Designing a minibinder against an F5/8 type C domain

The target is an F5/8 type C domain-containing protein from a marine sediment metagenome.

Target sequence: MRDITIVEGKNELNVQLVPIALVGWVLPTGHIDPSGRWYNPEDAYDGNINTDANPSSSYYNQPLELTLDSPIYCNKVKICADSYDREHFDYCAANVKVEVYYDGAYHTIHSGLLGPDYDGYPARKLWVELLIPAGTKLVSKARIRWNILYLGIYFWEFNFWSEG

Starting binder sequence: NDSGDDISPEALADLIKVADGLKKATTAYRYEGLSKEEYLAELEKLLKAAAKHEDTELGRSQAWLVERTMRIAARQ

Predicted structure:
């Protein structure tokens, strides 16, 4: 049991504060856009599948960081993103790197397509759950980046799974 | 741990040429009378150029986009 108890007296009390969180999907509470290349970054975590964050198409590999006010115990995330292939006037699967921050560093949990790309069929707003391979970690933030020239992404939503 | 841009300037320049070539070839095919056979041949050259950099994430991504374009064009 990890409760907080404040007792006046000797220096014998060791108290460790642990965040109390509900089990379930939680939204990021903020963002960091270090390069300034993302349009509408708040739309990636506003809980609205009809609003997106998207990067400037003139660049590649620019991160958008999604932050929590307090760390949570987390073993997975879910992400909804896709892309638009202007050469074929057609939506396609997003091709991205997803990283999660724990143990003092970012760790890649996904690199490549988010879901199937059916070549010439629309792949729109695909939800993908991504596990943290190392299991449950104390997570404070994540980031997404695309790494492809002339093909940006539409970043619709992102959630962390809180294990409580 | 592969965060940020770790690609060499030479590889990036090659992959920019691949990306520009893809746009130019597609324009030629759609609007300027390039035949399907000529388009697919040009796309194959671009794929080989991108594949030279398959040790990089950007190279693998650009190769995927060219391959996707070839598959779509082959069905048309």
């Amino acid at each position: 049991m990890r409760d907080i108890t404040i007792v006046e007296g000797k220096n014998e009390l060791n108290v460790q504060l642990v965040p109390i969180a509900l089990v379930g999907w939680v939204l990021p509470t903020g963002h960091i856009d270090p390069s300034g290349r993302w349009y509408n970054p708040e739309d990636a975590y506003d809980g609205n599948i009809n609003t997106d964050a998207n990067p400037s198409s003139s660049y590649y590999n620019q991160p958008l960081e999604l932050t929590l006010d307090s760390p949570i115990y987390c073993n997975k995330v879910k992400i909804c993103a896709d892309s638009y292939d202007r050469e074929h006037f057609d939506y396609c699967a997003a091709n991205v790197k997803v990283e999660v921050y724990y143990d003092g560093a970012y760790h890649t949990i996904h690199s490549g397509l988010l879901g199937p790309d059916y070549d010439g069929y629309p792949a729109r707003k695909l939800w993908v759950e991504l596990l943290i391979p190392a299991g449950t970690k104390l997570v404070s933030k994540a980031r997404i980046r695309w790494n492809i020239l002339y093909l940006g992404i539409y970043f619709w939503e992102f959630n962390f799974w809180s294990e409580g | 741990n592969d965060s940020g841009d770790d690609i060499s300037p030479e590889a990036l320049a090659d992959l920019i040429k691949v990306a520009d070539g893809l746009k130019k070839a597609t324009t030629a095919y759609r609007y300027e009378g390039l035949s399907k056979e000529e388009y697919l041949a040009e796309l194959e050259k671009l794929l080989k150029a991108a594949a030279k950099h398959e040790d990089t994430e950007l190279g693998r991504s650009q190769a995927w986009l060219v391959e996707r374009t070839m598959r779509i064009a082959a069905r048309q």

All structures and binding changes described here come from computer prediction, and none has been measured in a laboratory.

What happens when the starting design takes K23R, L65F and R68Q? Predicted affinity is much lower. Originally, binder Lys23 rests against target Tyr150, binder Leu65 against target Ile148 and Leu151, and binder Arg68 forms salt bridges with target Asp85 and Asp117. The mutant cannot be placed reliably on the target, so no one edit can be blamed. The starting design remains the current lead.

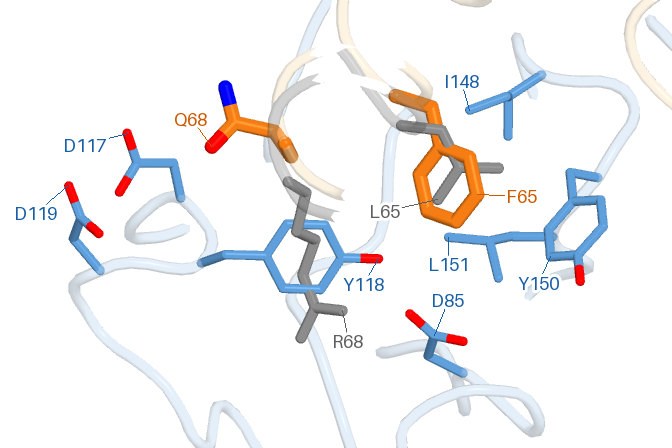
R68Q and L65F are shown near target Asp85, Asp117 and Ile148, with old side chains gray, new ones orange and target residues blue. Only one of the repeated predictions is pictured each time, with dashes for its possible hydrogen bonds; the text follows the consensus of the predictions, so the two can differ.

How do N1S, D2R and R68L fare? The mutant underperforms in silico. Binder residue 1 gives up a faint contact with target Tyr106, and reversing the charge of binder Asp2 removes its salt bridge to target Lys97. Binder Leu68 lies against target Phe89 but cannot pair with acids as arginine does. Lost charge pairing at either site may explain the decline.

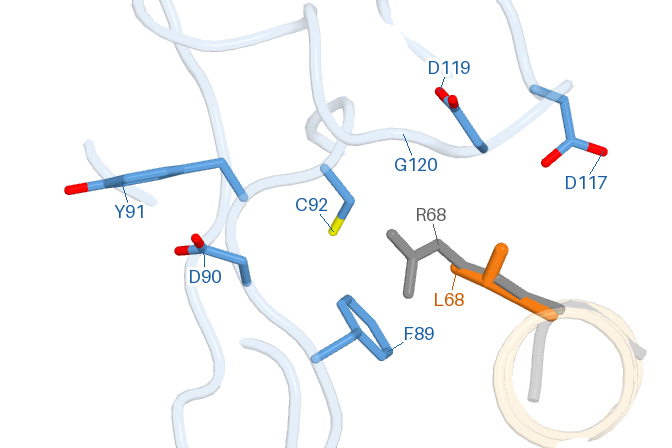
R68L is shown with target Phe89, Asp90 and Asp117.

What about N1K, I7S and E57R? The predicted effect is negative. The first two edits remove only glancing contacts. Binder Glu57 forms a salt bridge with target Lys97 and hydrogen bonds with target Ser111 and Asn147. Arginine bonds to target Asn61 and Asn147 but brings its positive charge close to that lysine, a plausible source of repulsion.

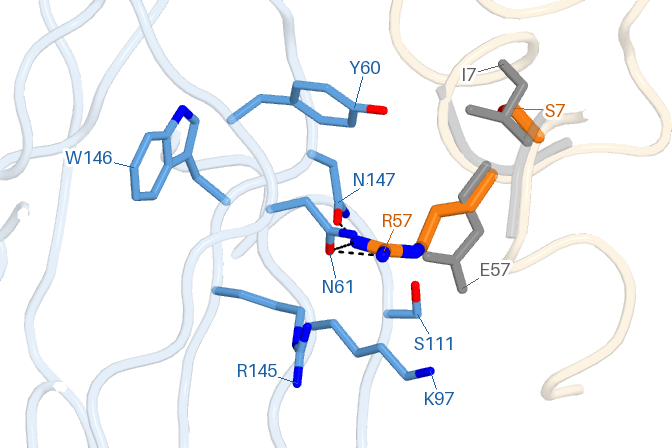
E57R and I7S are shown with target Tyr60, Lys97 and Asn147.

What comes of D5E with R68V? The pair is predicted to be harmful. Binder residue 5 merely shifts a light touch from target Asn61 to Tyr60. Binder Val68 meets target Tyr118, but this short, uncharged side chain cannot replace the salt bridges to target Asp85 and Asp117, which is probably the greater cost.

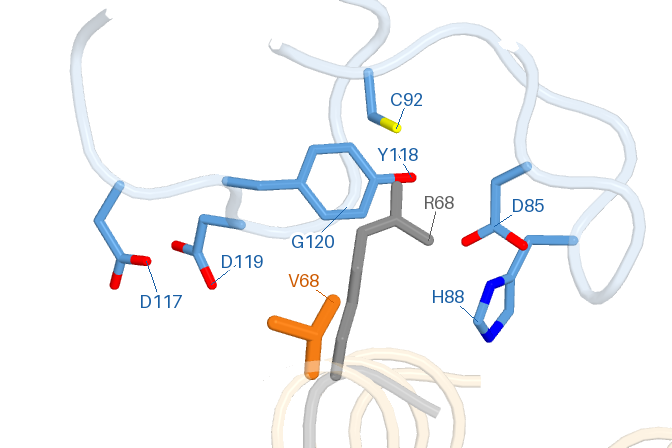
R68V appears beside target Asp85, Asp117 and Tyr118.

How does the binder respond to L15P, R68K and R75K? Predicted affinity is far lower, and no dependable complex emerges. In the current lead, binder Leu15 grazes target Leu149, and binder Arg75 bonds to the backbone of target Asp119. Both lysines preserve positive charge, though with less hydrogen-bonding capacity than arginine. Proline may also disrupt the binder's first helix, but these effects cannot be separated.

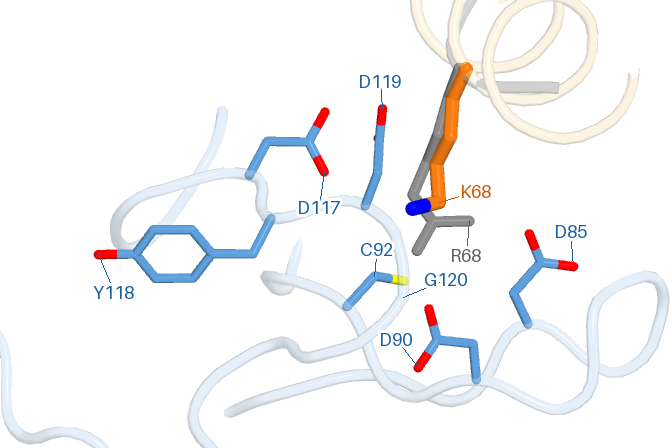
R68K is drawn among target Asp85, Asp117 and Asp119.

What do L12I, L15K and E57K do together? Their predicted effect is strongly negative, and the binding arrangement becomes uncertain. Before the edits, binder Leu12 leans on target Tyr60, binder Leu15 skims target Leu149, and binder Glu57 pairs with target Lys97. A lysine at position 57 could repel that partner, as arginine may, although the two lost leucines could matter too.

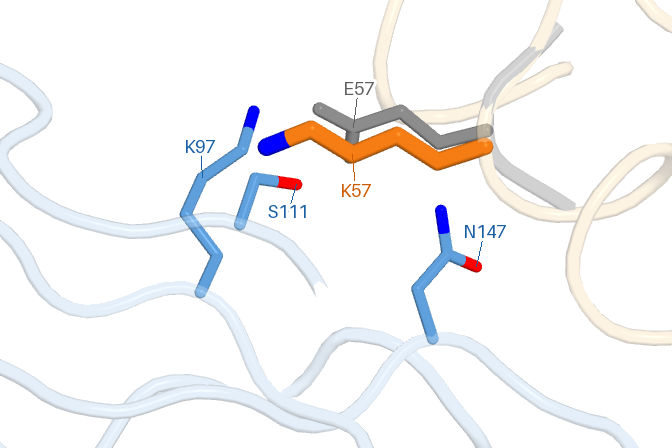
E57K is shown near target Lys97, Ser111 and Asn147, with the mutant overlaid on the earlier design's pose.

What follows from K23E, E57D and S61G? Predicted affinity is higher, and this mutant becomes the current lead. Binder residue 23 still contacts target Tyr150. The shorter binder Asp57 keeps the salt bridge to target Lys97 and the hydrogen bond to target Ser111, and now nestles against the lysine. Binder Gly61 gives up serine's hydrogen bond to the target Asn147 backbone and only brushes the surface.

Nearby, binder Gln62 gains contact with target Ile148 and binder Trp64 bonds to target Asp117, while binder Arg68 and Arg71 lose salt bridges to target Asp117 and Asp119, respectively. Smaller side chains may let the third helix settle more snugly.

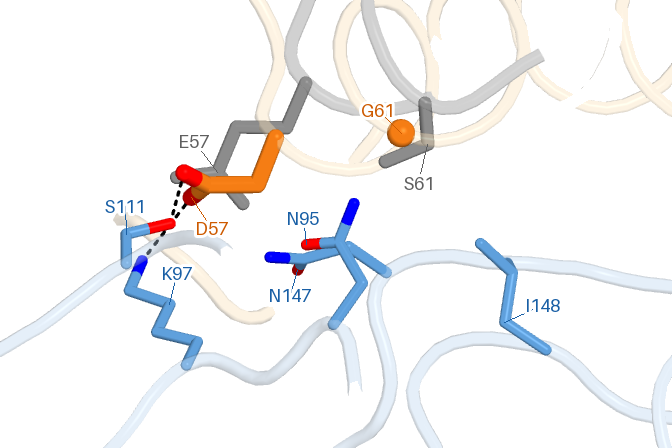
E57D and S61G are shown with target Lys97, Ser111, Asn147 and Ile148.

How do D2S and R68K affect this design? The mutant underperforms in silico. Binder Asp2 now pairs with target Arg143, and serine loses that salt bridge. Binder Arg68 pairs with target Asp85, Asp90 and Asp119, of which lysine retains only Asp85. Arginine's broad charged group seems better suited to this acidic cluster, though either edit could account for the result.

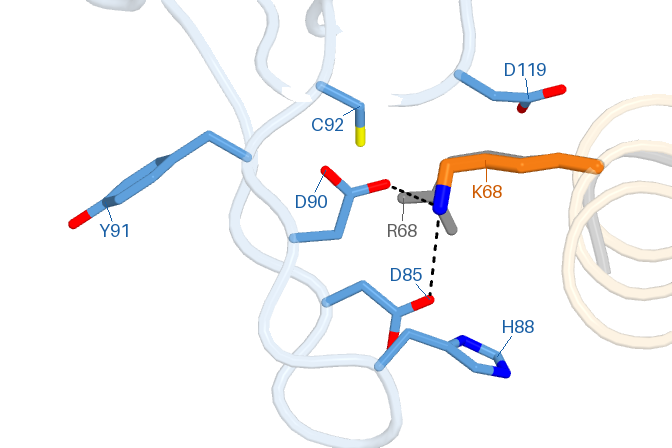
R68K appears with target Asp85, Asp90, Cys92 and Asp119.

What is the effect of D57S and L65I? They are predicted to be very harmful. Binder Ser57 still bonds to target Ser111 but has no charge to offer target Lys97. Binder Ile65 keeps leucine's contact with target Leu151 and adds target Ile148, so the missing acid is the likelier cause. The salt bridge from binder Asp2 to target Arg143 also disappears.

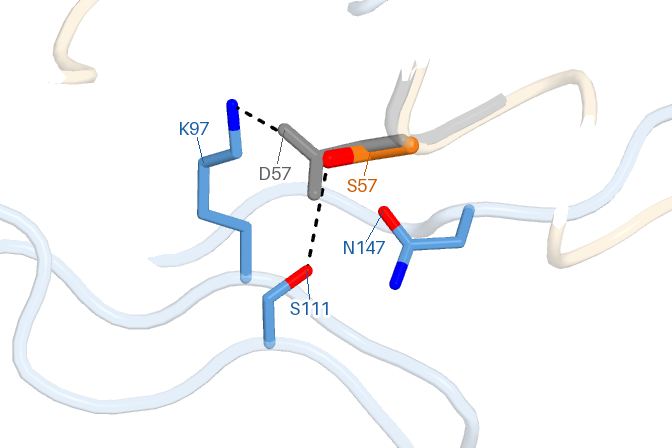
D57S is shown beside target Lys97, Ser111 and Asn147.

And D2I with R71K? Predicted affinity is lower. Nonpolar binder Ile2 only skims target Arg143 and Arg145, forfeiting the salt bridge to the former. Binder Lys71 loses arginine's pairing with target Asp117 and finds no lasting partner. Binder Arg68 picks up that aspartate while binder Trp64 loses its hydrogen bond to it, an exchange that apparently fails to compensate.

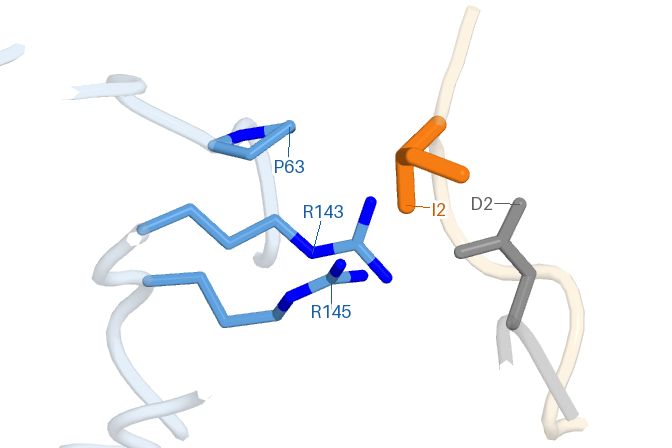
D2I is shown near target Arg143 and Arg145, with the old binder overlaid on the new pose.

Where do I7Y, D57F and Q62S take the design? The mutant underperforms badly in silico. Binder residue 7 moves from target Tyr60 to Asn61. Binder Phe57 lies against target Val96 and Trp146, abandoning target Lys97 and Ser111. Binder Ser62 loses glutamine's contacts with target Ile148 and Leu149, including a backbone hydrogen bond. The new aromatic contacts seem a poor substitute for these polar ones.

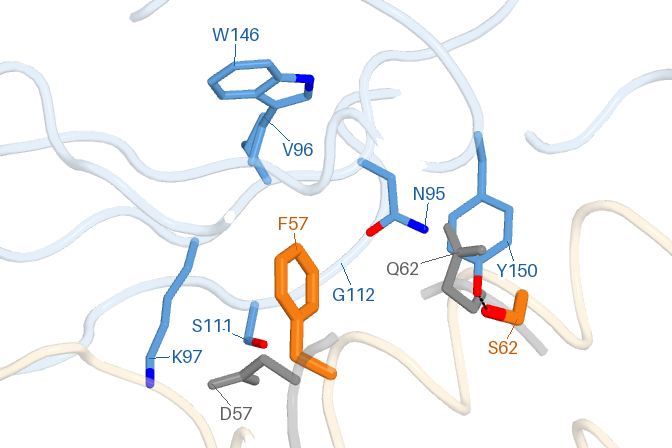
D57F and Q62S are drawn with target Val96, Lys97, Ser111 and Trp146.

What happens with N1Y, D5K and W64D? The predicted effect is sharply negative, with no trustworthy bound structure. In the current lead, binder Asn1 has no stable partner, binder Asp5 touches target Arg145, and binder Trp64 spreads across target Cys92, Asn95, Leu113, Asp117, Ile148 and Leu151. Aspartate would remove that broad ring and put an acid beside an acid, while binder Lys5 could repel the target arginine.

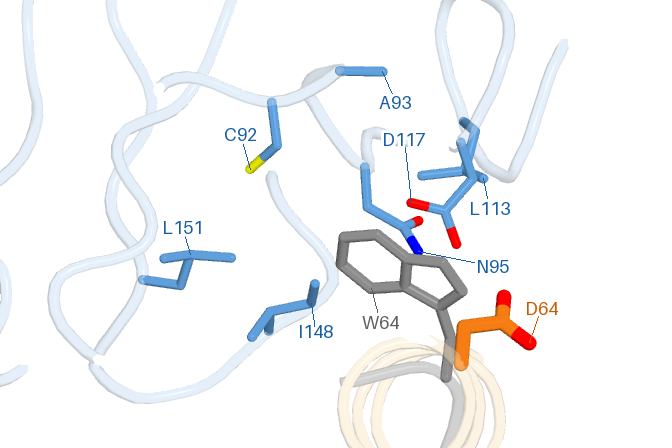
W64D is shown among target Cys92, Leu113, Asp117 and Ile148.

How do E23I and R30M compare with the current lead? They are predicted to be harmless but bring no clear gain, and are not kept. Binder Ile23 rests on target Tyr150 as glutamate does. Binder Met30 loses arginine's salt bridge and backbone hydrogen bond to target Glu87, suggesting that these links contribute little in this design.

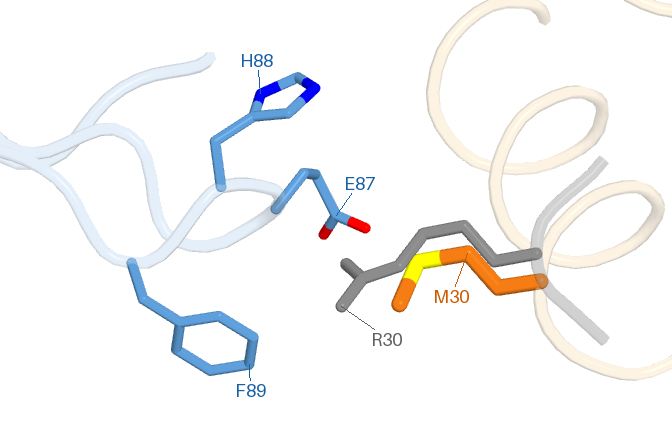
R30M appears next to target Glu87, His88 and Phe89.

What if D57E and G61S restore the starting residues at those positions? Predicted affinity is lower. Binder Glu57 keeps the salt bridge to target Lys97 but loses target Ser111, and binder Ser61 regains its bond to the target Asn147 backbone. The contacts of binder Gln62 with target Ile148 and the hydrogen bond from binder Trp64 to target Asp117 vanish. Because binder Glu23 is unchanged, this comparison supports Asp57 and Gly61 as a pair, without separating them.

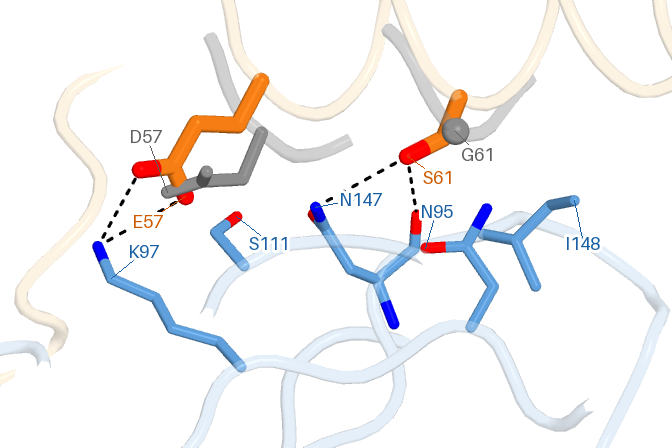
D57E and G61S are shown with target Lys97, Ser111 and Asn147.

What do E23K and L40F bring? The mutant outperforms the current lead in silico and takes its place. Binder Lys23 keeps contact with target Tyr150, bonds to its backbone, touches target His88 and Phe89, and forms a salt bridge with target Asp85. Binder Leu22, Thr26 and Thr27 also engage the target's His88 and Phe89 loop, while binder Leu12 and Leu58 leave target Tyr60.

Binder residue 40, on the second helix, makes no sustained target contact before or after. Yet the starting design has Lys23 without this network, so lysine cannot take sole credit, and the contacts leave any role for Phe40 unexplained.

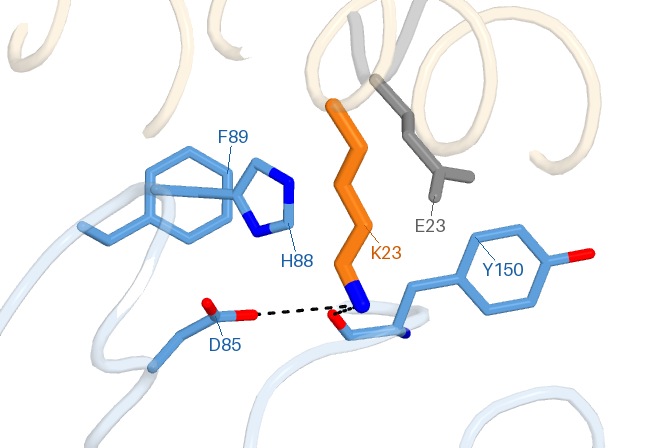
E23K is drawn with target Asp85, His88, Phe89 and Tyr150.

How do P9D and W64Y turn out? They are predicted to be highly harmful. Binder residue 9 stays off the interface. Binder Tyr64 retains target Leu113, Asp117 and Ile148 but lacks tryptophan's contacts with target Cys92 and Asn95. The binder shifts, and its Asp5 and Lys23 lose salt bridges to target Arg145 and Asp85, respectively. The larger ring may help hold the whole arrangement in place.

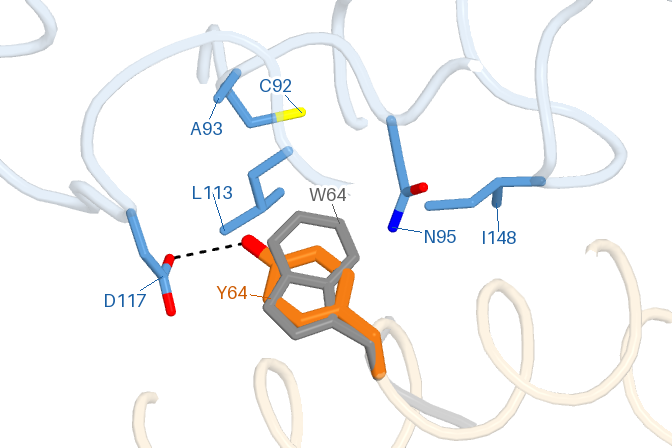
W64Y is shown with target Cys92, Asn95, Leu113 and Asp117.

What results from S3V, L22R and Q62E? Predicted affinity is much lower, and the mutant's position on the target is unresolved. Beforehand, binder Ser3 grazes target Lys97, binder Leu22 sits against target Phe89, and binder Gln62 bonds to the target Leu149 backbone. Arginine would bring charge into a nonpolar contact, and glutamate lacks glutamine's hydrogen-bond donor, so either could contribute.

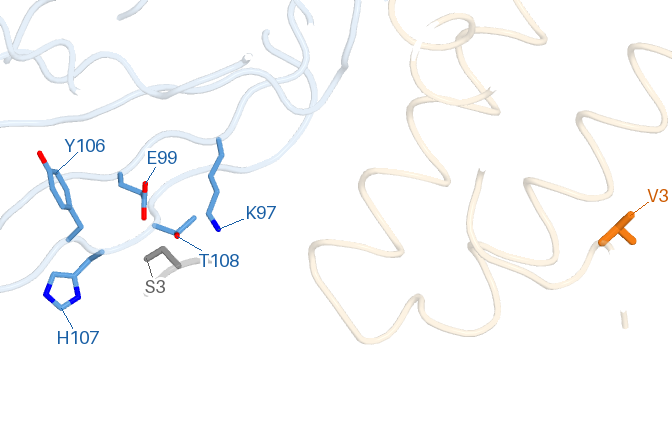
S3V is shown near target Lys97, Glu99 and Tyr106, with the mutant overlaid on the earlier design's pose.

What about D2S with G61S? The predicted effect is strongly negative. Binder Ser2 loses the salt bridge to target Arg143. Binder Ser61 adds hydrogen bonds to target Asn95 and the Asn147 backbone, but binder Leu22 leaves target Phe89, and binder Asp5 and Lys23 lose their salt bridges to target Arg145 and Asp85. Even a small side chain at position 61 may alter how the binder sits, although the lost acid could share the blame.

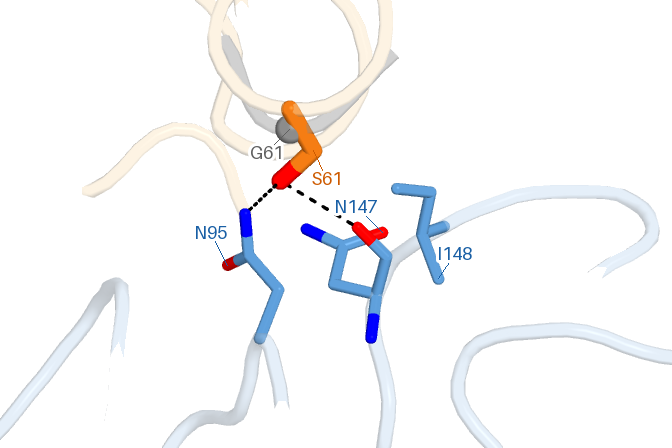
G61S appears beside target Asn95, Asn147 and Ile148.

The best design overall carries L40F, E57D and S61G, with binder position 23 back at its original lysine. Its predicted affinity is far higher than the starting design's, and its interface is modelled with confidence.

Final binder sequence: NDSGDDISPEALADLIKVADGLKKATTAYRYEGLSKEEYFAELEKLLKAAAKHEDTDLGRGQAWLVERTMRIAARQ

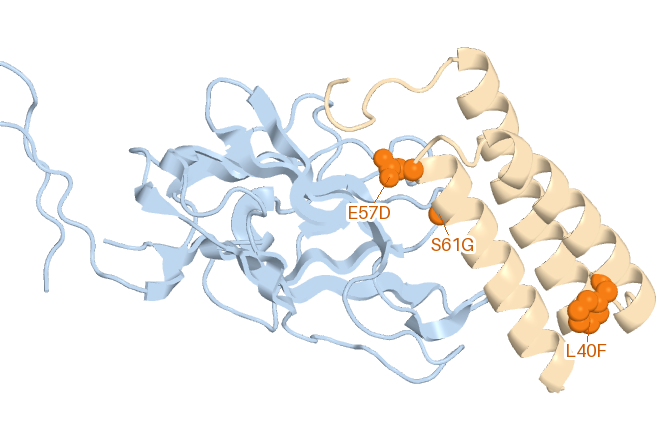
The whole final complex is shown with the target pale blue, the binder pale orange and side chains that differ from the start as orange spheres.

What does this target want from a binder? The predictions favor a third helix with an acid at position 57 facing target Lys97, preferably aspartate combined with glycine at 61. They favor tryptophan at 64 over the patch around target Leu113 and Ile148, and glutamine at 62 for the target Leu149 backbone. Binder Leu58 and Leu65 supply nonpolar contact with target Ile148. Arginine is favored at 68, where it joins binder Arg71 and Arg75 against the target's acidic Asp117 and Asp119 loop.

On the first helix, the best design sets binder Leu22 against target Phe89 and binder Lys23 between target Asp85 and Tyr150, although position 23 tolerates other side chains in an earlier design. Near the binder's amino terminus, the predictions favor acids at 2 and 5 opposite target Arg143 and Arg145.

They disfavor positive or neutral residues at 57, replacing the binder's Asp2, Trp64 or Arg68, and proline in the middle of its first helix. An added hydrogen bond is no assurance of a gain when contacts elsewhere are lost. Since every mutant combines edits, these preferences for individual positions remain inferences.